The target was a bacterial DUF433 domain-containing protein.

Target sequence: MRHPHIVIDPTVAHGKPCIRGTRVLVENILDLVAQGYTFDDIIRRAHPQLTKEQLADAVAYANELLRNEEVEPASARV

Starting minibinder sequence: SLSKKELIKIVEDLGKEYGKTDEDKKAFKGMVAAIKSGKEKDVDKAVKKLAALNDKNPDWPLNLGKIFVPIYEAIQ

Folding the sequences together gives this model.
Amino acid sequence: MRHPHIVIDPTVAHGKPCIRGTRVLVENILDLVAQGYTFDDIIRRAHPQLTKEQLADAVAYANELLRNEEVEPASARV
Amino acid sequence: SLSKKELIKIVEDLGKEYGKTDEDKKAFKGMVAAIKSGKEKDVDKAVKKLAALNDKNPDWPLNLGKIFVPIYEAIQ
């Protein structure tokens, strides 16, 4: 199991990936990272029930999806 | 950015809507008290309590943690 802390449960946020045992979505973690928050900041100020291992797993999971996702090129659409 | 007064109102409203058990109500009131105190350690304690309750309550807002960041900003 590559991402043991990440679960997809159809009953949580329509099956969006979340941290196991919580209702914290991977996308919510990524939003905070994008805003410049460190893992310590995320744990301290947003999601104190999480560990750095769980946060690292969320980022790694998102990166795996990125590697496997088909992306249409930015093309001649005007 | 939201003021302490605005954030207190938001937390009080959340407590009215989602605070079902005595434990829930105490946790929301604890956050209001923490915001009023302006002490970061008090807010830390209140955040831990609310986050744990949110994980156990599927009918609470999905991203309740979203309100904690502005609370820290408002107290310092």
């Amino acid at each position: 199991m590559r991402h043991p802390h990440i679960v997809i449960d159809p009953t949580v946020a329509h099956g969006k990936p979340c941290i196991r045992g919580t209702r914290v979505l991977v996308e919510n973690i990524l939003d905070l990272v994008a805003q410049g928050y460190t893992f310590d900041d995320i744990i301290r100020r947003a999601h104190p029930q999480l560990t750095k291992e769980q946060l690292a797993d969320a980022v790694a999971y998102a990166n795996e999806l990125l590697r496997n996702e088909e992306v249409e090129p930015a093309s001649a659409r005007v | 950015s939201l003021s302490k007064k605005e954030l207190i109102k938001i937390v009080e409203d959340l407590g009215k809507e989602y605070g079902k058990t005595d434990e829930d109500k105490k946790a929301f009131k604890g956050m209001v008290a923490a915001i009023k105190s302006g002490k970061e350690k008090d807010v830390d304690k209140a955040v831990k309590k609310l986050a744990a309750l949110n994980d156990k309550n599927p009918d609470w807002p999905l991203n309740l943690g979203k309100i904690f960041v502005p609370i820290y900003e408002a107290i310092q």

All structures and binding effects described here came from computation rather than measurement.

## Mutant 1: Asp44Glu

Aspartate 44 of the binder, in helix 3, was changed to glutamate. The aspartate had packed against target Arg44 and formed a salt bridge with it. The substitution was computed to be roughly neutral, and the starting design remained the parent. Glu44 only grazed the arginine, and binder Glu40 stopped packing against it, which suggested that the exact geometry of this charge pair mattered little.

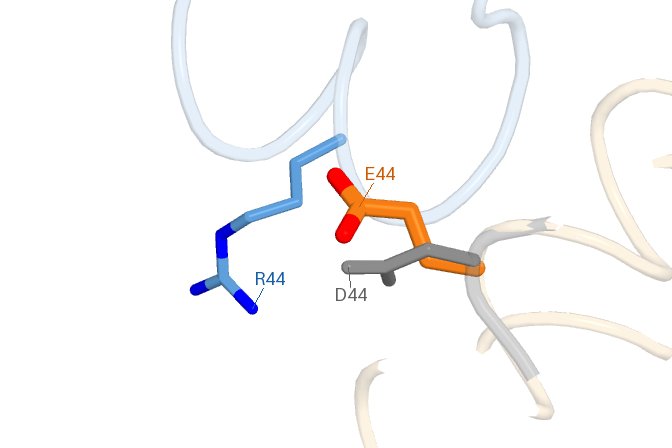
Aspartate 44 to glutamate beside target Arg44, with the old side chain in gray, the new one in orange and the target residue in blue. In every panel, a dashed line is a polar contact in that particular model; the text counts only contacts that most of the models share.

## Mutant 2: Glu40Lys

Glutamate 40 in helix 3, which lay against target Arg44 and formed salt bridges to both Arg44 and Arg45, was changed to lysine. This was computed to be unfavorable, and the parent was kept. The mutant could not be placed reliably on the target, plausibly because a positive side chain now faced positive arginines.

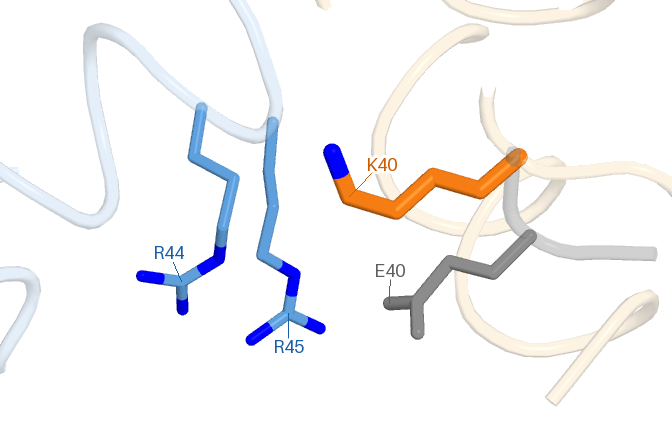
Glutamate 40 to lysine, with target Arg44 and Arg45.

## Mutant 3: Asn63Ile

The substitution of asparagine 63 to isoleucine altered a binder loop residue that rested against target Asn28. It was computed to be unfavorable and was not retained. No dependable binding mode emerged. A branched hydrocarbon may have been a poor neighbor for the target's polar amide.

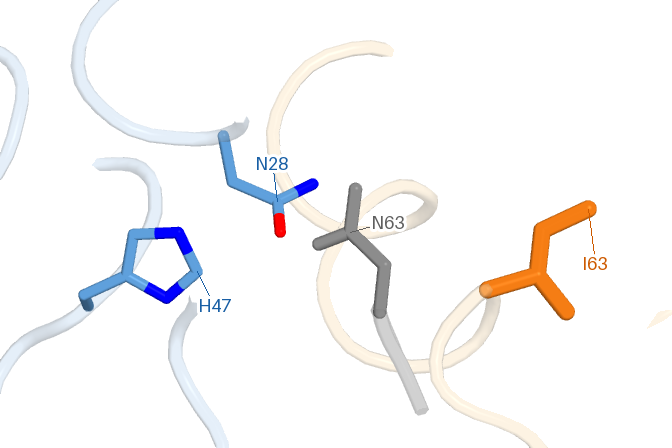
Asparagine 63 to isoleucine, with target Asn28 and His47.

## Mutant 4: Asn63Leu

The same loop contact with target Asn28 was altered by changing asparagine 63 to leucine. Relative to the parent, the effect was computed to be unfavorable. The binder's placement was again uncertain. Since leucine does not branch next to the backbone as isoleucine does, the likelier common cause was the loss of asparagine's polarity or its suitability for turns.

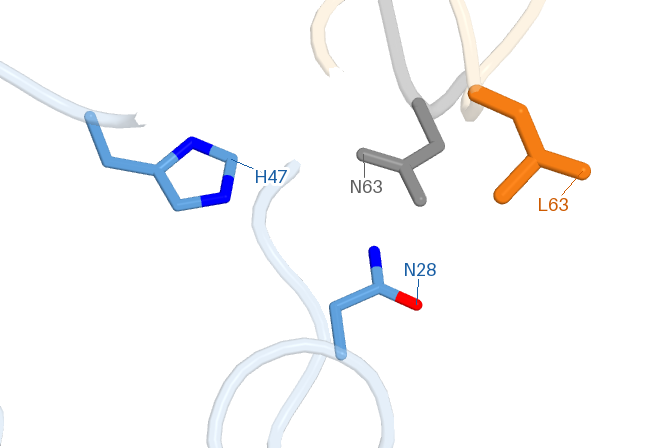
Asparagine 63 to leucine, with target Asn28 and His47.

## Mutant 5: Gly65Ser

In helix 4, glycine 65 was changed to serine. The glycine had made only marginal contact with target Ala46 and His47. The substitution was computed to be favorable, and this mutant became the parent. Ser65 packed against target Ala46 and hydrogen-bonded to His47, so a small hydroxyl side chain apparently bridged a gap that glycine had left open.

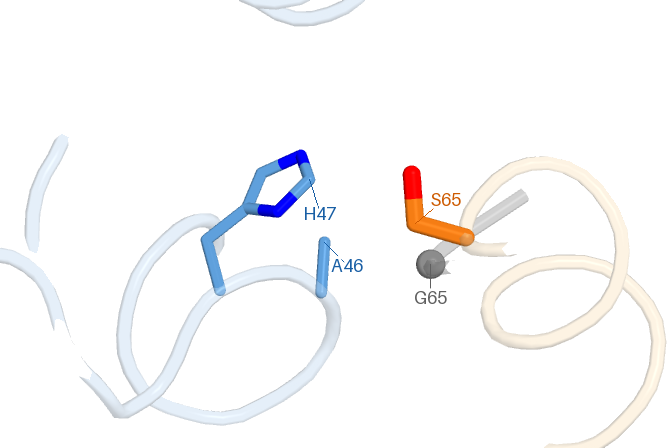
Glycine 65 to serine, with target Ala46 and His47.

## Mutant 6: Asn54Phe

Asparagine 54 in helix 3, which hydrogen-bonded to target Arg23 through both its backbone and its side chain, was changed to phenylalanine. Computed to be strongly favorable, the substitution joined Ser65 in the parent. Phe54 preserved the backbone bond and replaced the side-chain bond with packing against the arginine. An aromatic ring can associate with the flat, positively charged guanidinium group, which may explain the gain.

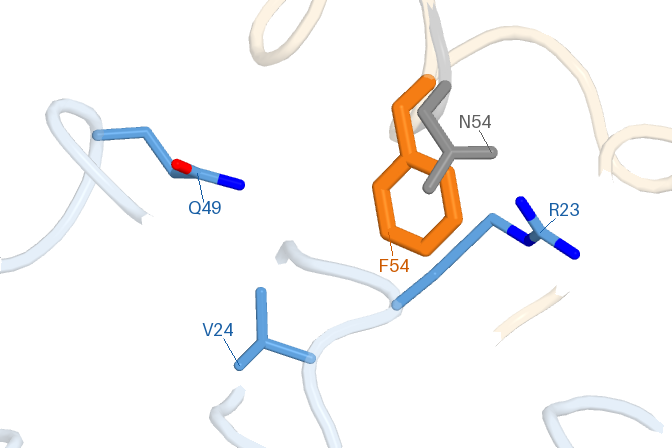
Asparagine 54 to phenylalanine, with target Arg23, Val24 and Gln49.

## Mutant 7: Asn57Asp

This mutant changed asparagine 57 to aspartate, at a loop position whose backbone hydrogen-bonded to target Arg23. The result was computed to be unfavorable, leaving the parent in place. Asp57 made the same backbone bond and gained no salt bridge, so the contacts did not explain the decline.

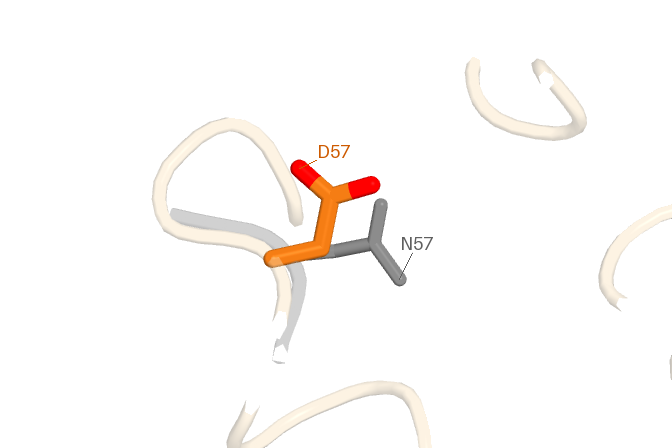
Asparagine 57 to aspartate, with no target residue near enough to be drawn.

## Mutant 8: Tyr72Lys

Tyrosine 72 in helix 4, which lay against target Arg45, was changed to lysine. The substitution was computed to be strongly unfavorable and was dropped. Lys72 still touched target Arg45 and hydrogen-bonded to the backbone of Arg44, but binder Glu40 lost its salt bridge to Arg45. Exchanging an aromatic ring for a positive charge beside these arginines probably cost more than the hydrogen bond returned.

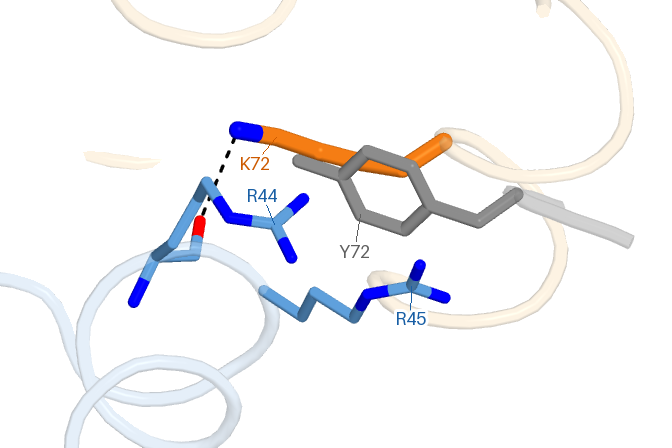
Tyrosine 72 to lysine, with target Arg44 and Arg45.

## Mutant 9: Pro70Ala

Proline 70, a helix 4 residue with no persistent target contact, was changed to alanine. The change was computed to be favorable and was carried forward with Phe54 and Ser65. Ala70 likewise made no lasting contact, but binder Ser65 regained packing against target Ala46, which had lapsed in the parent, while binder Val69 lost contact with target Tyr37. The benefit was presumably indirect: alanine restores the backbone NH that proline lacks and may have allowed a more regular helix.

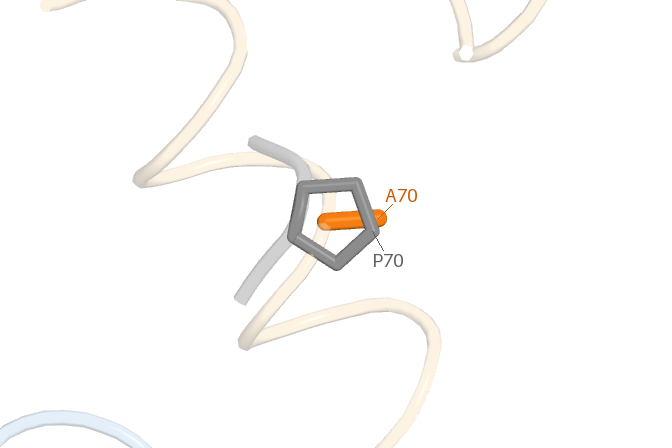
Proline 70 to alanine, with no target residue close enough to appear.

## Mutant 10: Phe54Asp

Phenylalanine 54 was changed to aspartate. In the parent, its ring rested on target Arg23 and its backbone hydrogen-bonded to the same residue. The effect was computed to be strongly unfavorable, and phenylalanine was retained. The complex could not be modelled with confidence. A negative charge near the arginine was apparently no substitute for the broad surface of the ring.

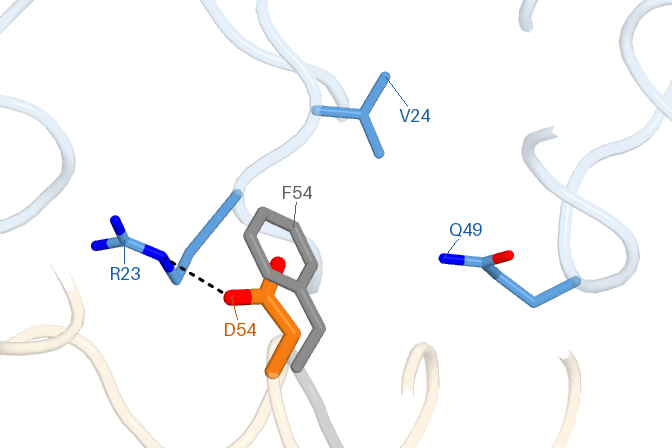
Phenylalanine 54 to aspartate, with target Arg23, Val24 and Gln49.

## Mutant 11: Asp55Gln

Aspartate 55 in helix 3 was changed to glutamine. It had packed against target Thr22 and hydrogen-bonded to target Gln49 and the backbone of Arg23. This substitution was computed to be strongly unfavorable, so the parent stood. No reliable bound arrangement was found. The longer, uncharged side chain probably could not reproduce the hydrogen bonding of the short carboxylate.

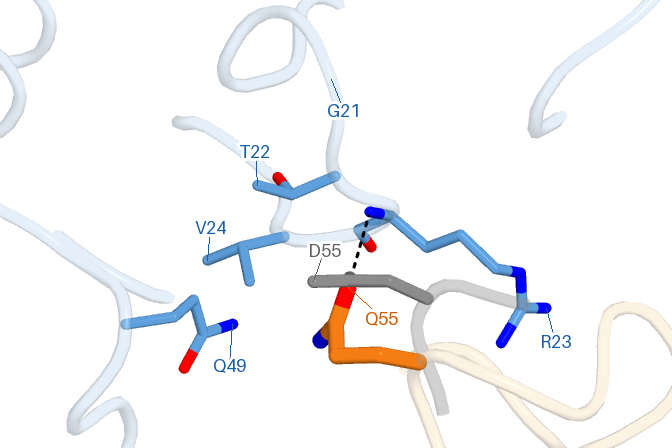
Aspartate 55 to glutamine, with target Thr22, Arg23 and Gln49 among the residues shown.

## Mutant 12: Phe54Leu

The substitution of phenylalanine 54 to leucine replaced the side chain that packed against target Arg23, at a position also bonded to that arginine through its backbone. It was computed to be strongly unfavorable and was discarded. The binding mode was left uncertain. Together with the asparagine and aspartate results, this suggested that the position benefited from a flat aromatic face and that hydrophobicity alone was insufficient.

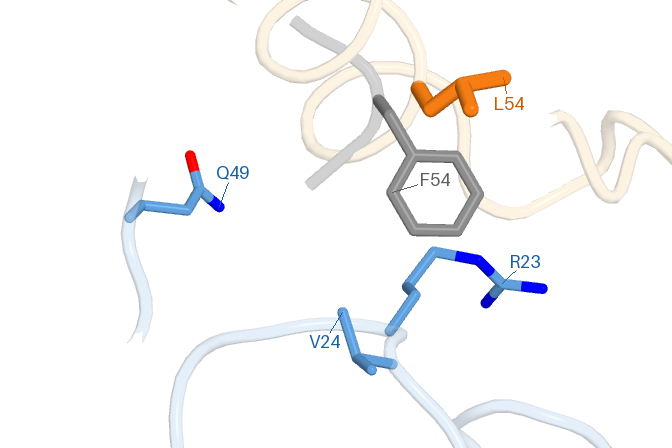
Phenylalanine 54 to leucine, with target Arg23, Val24 and Gln49.

## Mutant 13: Asp55Thr

Aspartate 55, the binder's link to target Thr22, Gln49 and the Arg23 backbone, was changed to threonine. The parent was kept, as the change was computed to be strongly unfavorable. Thr55 merely brushed target Gly21 and Gln49. Binder Phe54 lost its backbone bond to target Arg23, and binder Leu62 lost its packing against target Leu25 and its backbone bond to Asn28. New packing of binder Ser65 against target His47 and binder Val69 against target Tyr37 did not compensate. The aspartate seemed to hold the surrounding segment in position.

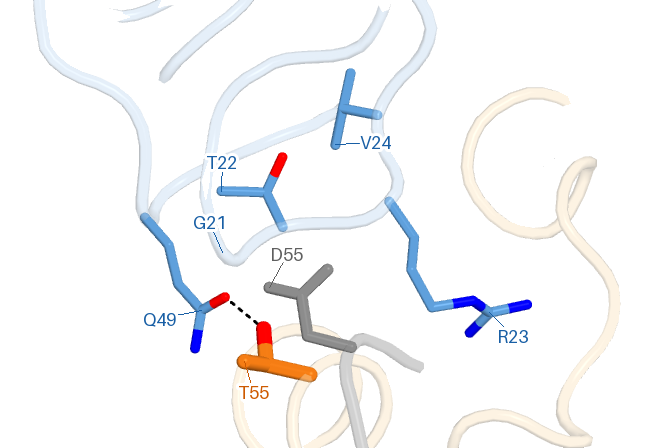
Aspartate 55 to threonine, with target Gly21 through Val24 and Gln49.

## Mutant 14: Asp55Val

Here aspartate 55 was changed to valine, replacing the side chain that touched target Thr22 and bonded to Arg23 and Gln49. The outcome was computed to be strongly unfavorable, and valine was not adopted. Val55 only packed against target Gln49, while binder Phe54 lost its backbone bond to target Arg23 and binder Leu62 parted from target Leu25. Valine's side chain cannot form hydrogen bonds, which likely loosened this region.

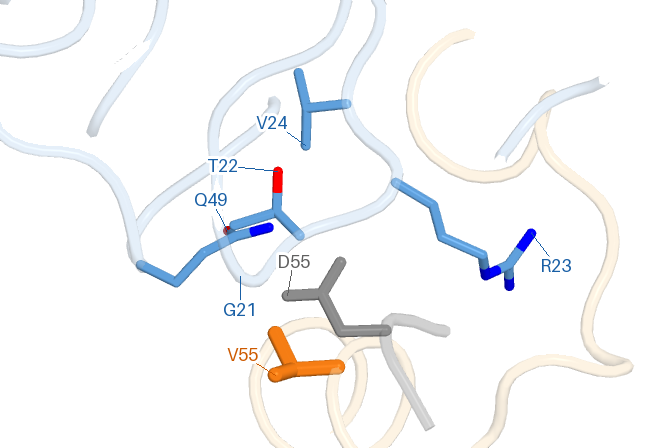
Aspartate 55 to valine, with target Gly21 through Val24 and Gln49.

## Mutant 15: Ala51Glu

Alanine 51 in helix 3, which sat against target Pro48, was changed to glutamate. This was computed to be strongly unfavorable, and the parent was unchanged. The mutant gave no trustworthy model of the complex. A close contact suited to a methyl group probably had little room for a long side chain or for the water around its charge.

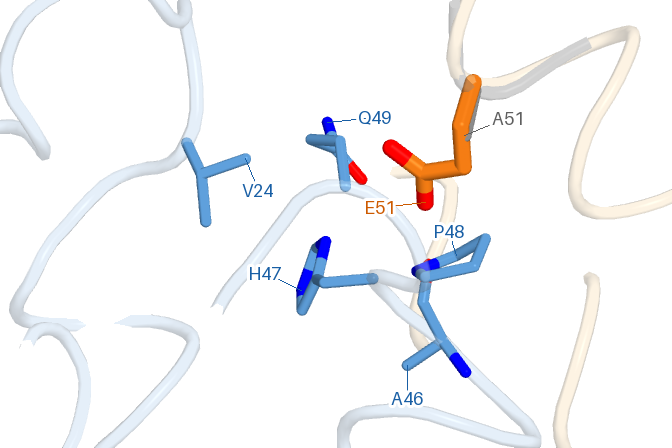
Alanine 51 to glutamate, overlaid on the parent's pose, with target Val24 and Ala46 through Gln49.

## Mutant 16: Asp55Asn

Aspartate 55, which contacted target Thr22 and hydrogen-bonded to Gln49 and the Arg23 backbone, was changed to asparagine. Despite the similar shape, the substitution was computed to be strongly unfavorable and was not kept. Asn55 maintained the contacts with target Thr22 and Arg23 but lost the bond to Gln49, while binder Val69 regained packing against target Tyr37. Every replacement tried here had removed the negative charge, suggesting that the carboxylate itself was needed.

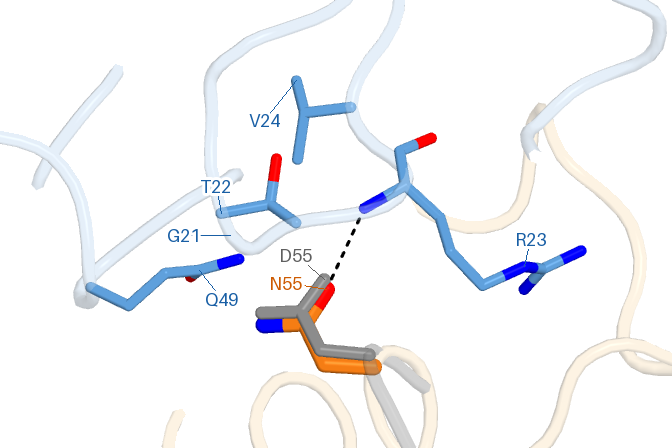
Aspartate 55 to asparagine, with target Gly21 through Val24 and Gln49.

## Mutant 17: Tyr72Asp

The binder's packing against target Arg45 was altered by changing tyrosine 72 to aspartate. Computed to be strongly unfavorable, this mutant did not replace the parent. Asp72 packed against target Arg45, and both it and binder Asp44 formed salt bridges to that arginine. Binder Val47 gained contact with target Ala46, but binder Glu40 stopped packing against target Arg44. Binder Ser65 lost its contact with target Ala46 and exchanged its hydrogen bond to His47 for simple packing. The added charge pairs apparently did not offset the missing ring and the rearranged contacts.

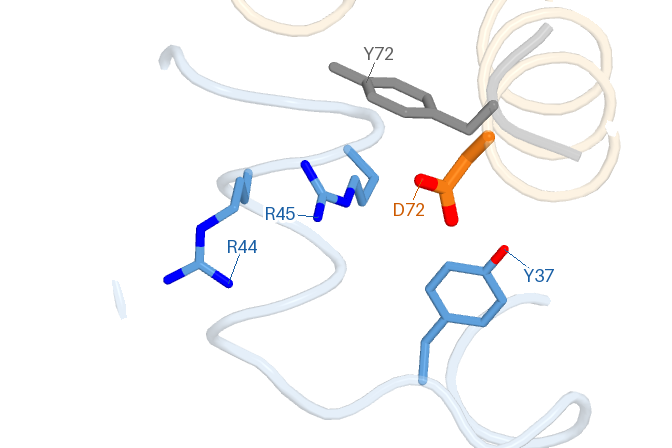
Tyrosine 72 to aspartate, with target Tyr37, Arg44 and Arg45.

## Mutant 18: Tyr72Lys

Tyrosine 72, still resting against target Arg45, was changed to lysine, this time in the parent containing Ala70. The substitution was again computed to be strongly unfavorable and was set aside. Lys72 touched target Arg45 and bonded to the Arg44 backbone, but its charge lay close to that of Arg44. Binder Glu40 lost its packing against target Arg44, while binder Ser65 gained packing against target His47. Repulsion may have contributed, although the poor results with both charges pointed to loss of the ring as the shared cause.

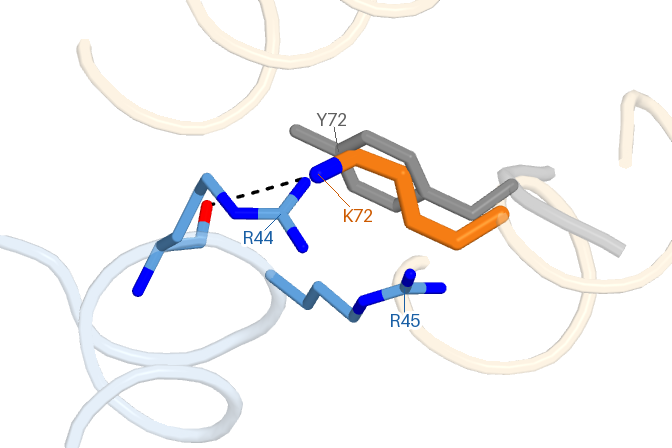
Tyrosine 72 to lysine, shown beside target Arg44 and Arg45.

## Final design and target preferences

The best design combined glycine 65 to serine, asparagine 54 to phenylalanine and proline 70 to alanine. Together these were computed to be strongly favorable relative to the starting design, and the interface was predicted with confidence.

Final sequence: SLSKKELIKIVEDLGKEYGKTDEDKKAFKGMVAAIKSGKEKDVDKAVKKLAALFDKNPDWPLNLSKIFVAIYEAIQ

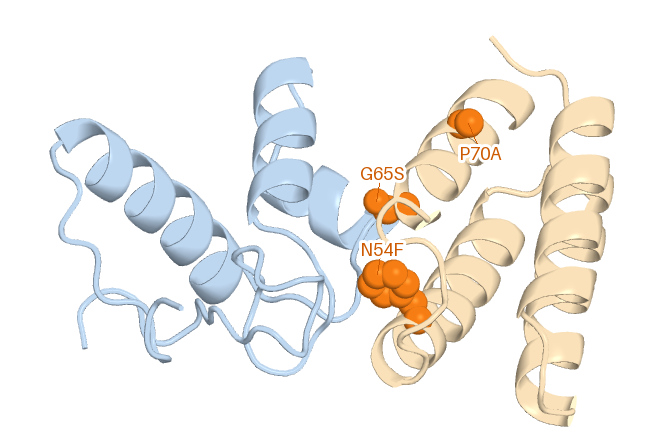
The final complex, with the target in pale blue, the binder in pale orange and the substituted side chains as orange spheres.

The predictions favored a binder organized around target Arg23. The backbones of binder residues 54, 57, 58 and 60 hydrogen-bonded to this arginine, and an aromatic side chain at 54 packed against it. Position 55 called for aspartate, which engaged target Thr22, the Arg23 backbone and Gln49. In the binder loop, Leu62 contacted target Ala13, Arg23, Leu25 and Asn28, although it was never varied, and asparagine was preferred to aspartate at 57 and to leucine or isoleucine at 63.

Along target Ala46 to Pro48, the models favored small binder side chains, alanine at 51 and a hydrogen-bonding serine at 65, with further packing from the untested Val47, Lys48 and Phe68. Facing target Arg44 and Arg45, they favored an acidic residue at binder position 40 and tyrosine at 72, while position 44 accepted either acid. Alanine was preferred to proline at 70, probably for the sake of helix 4. The changes most to be avoided for predicted binding were leucine or aspartate at 54, loss of the carboxylate at 55, glutamate at 51 and a charge of either sign in place of Tyr72, followed by a positive charge at 40 and the loop substitutions at 57 and 63.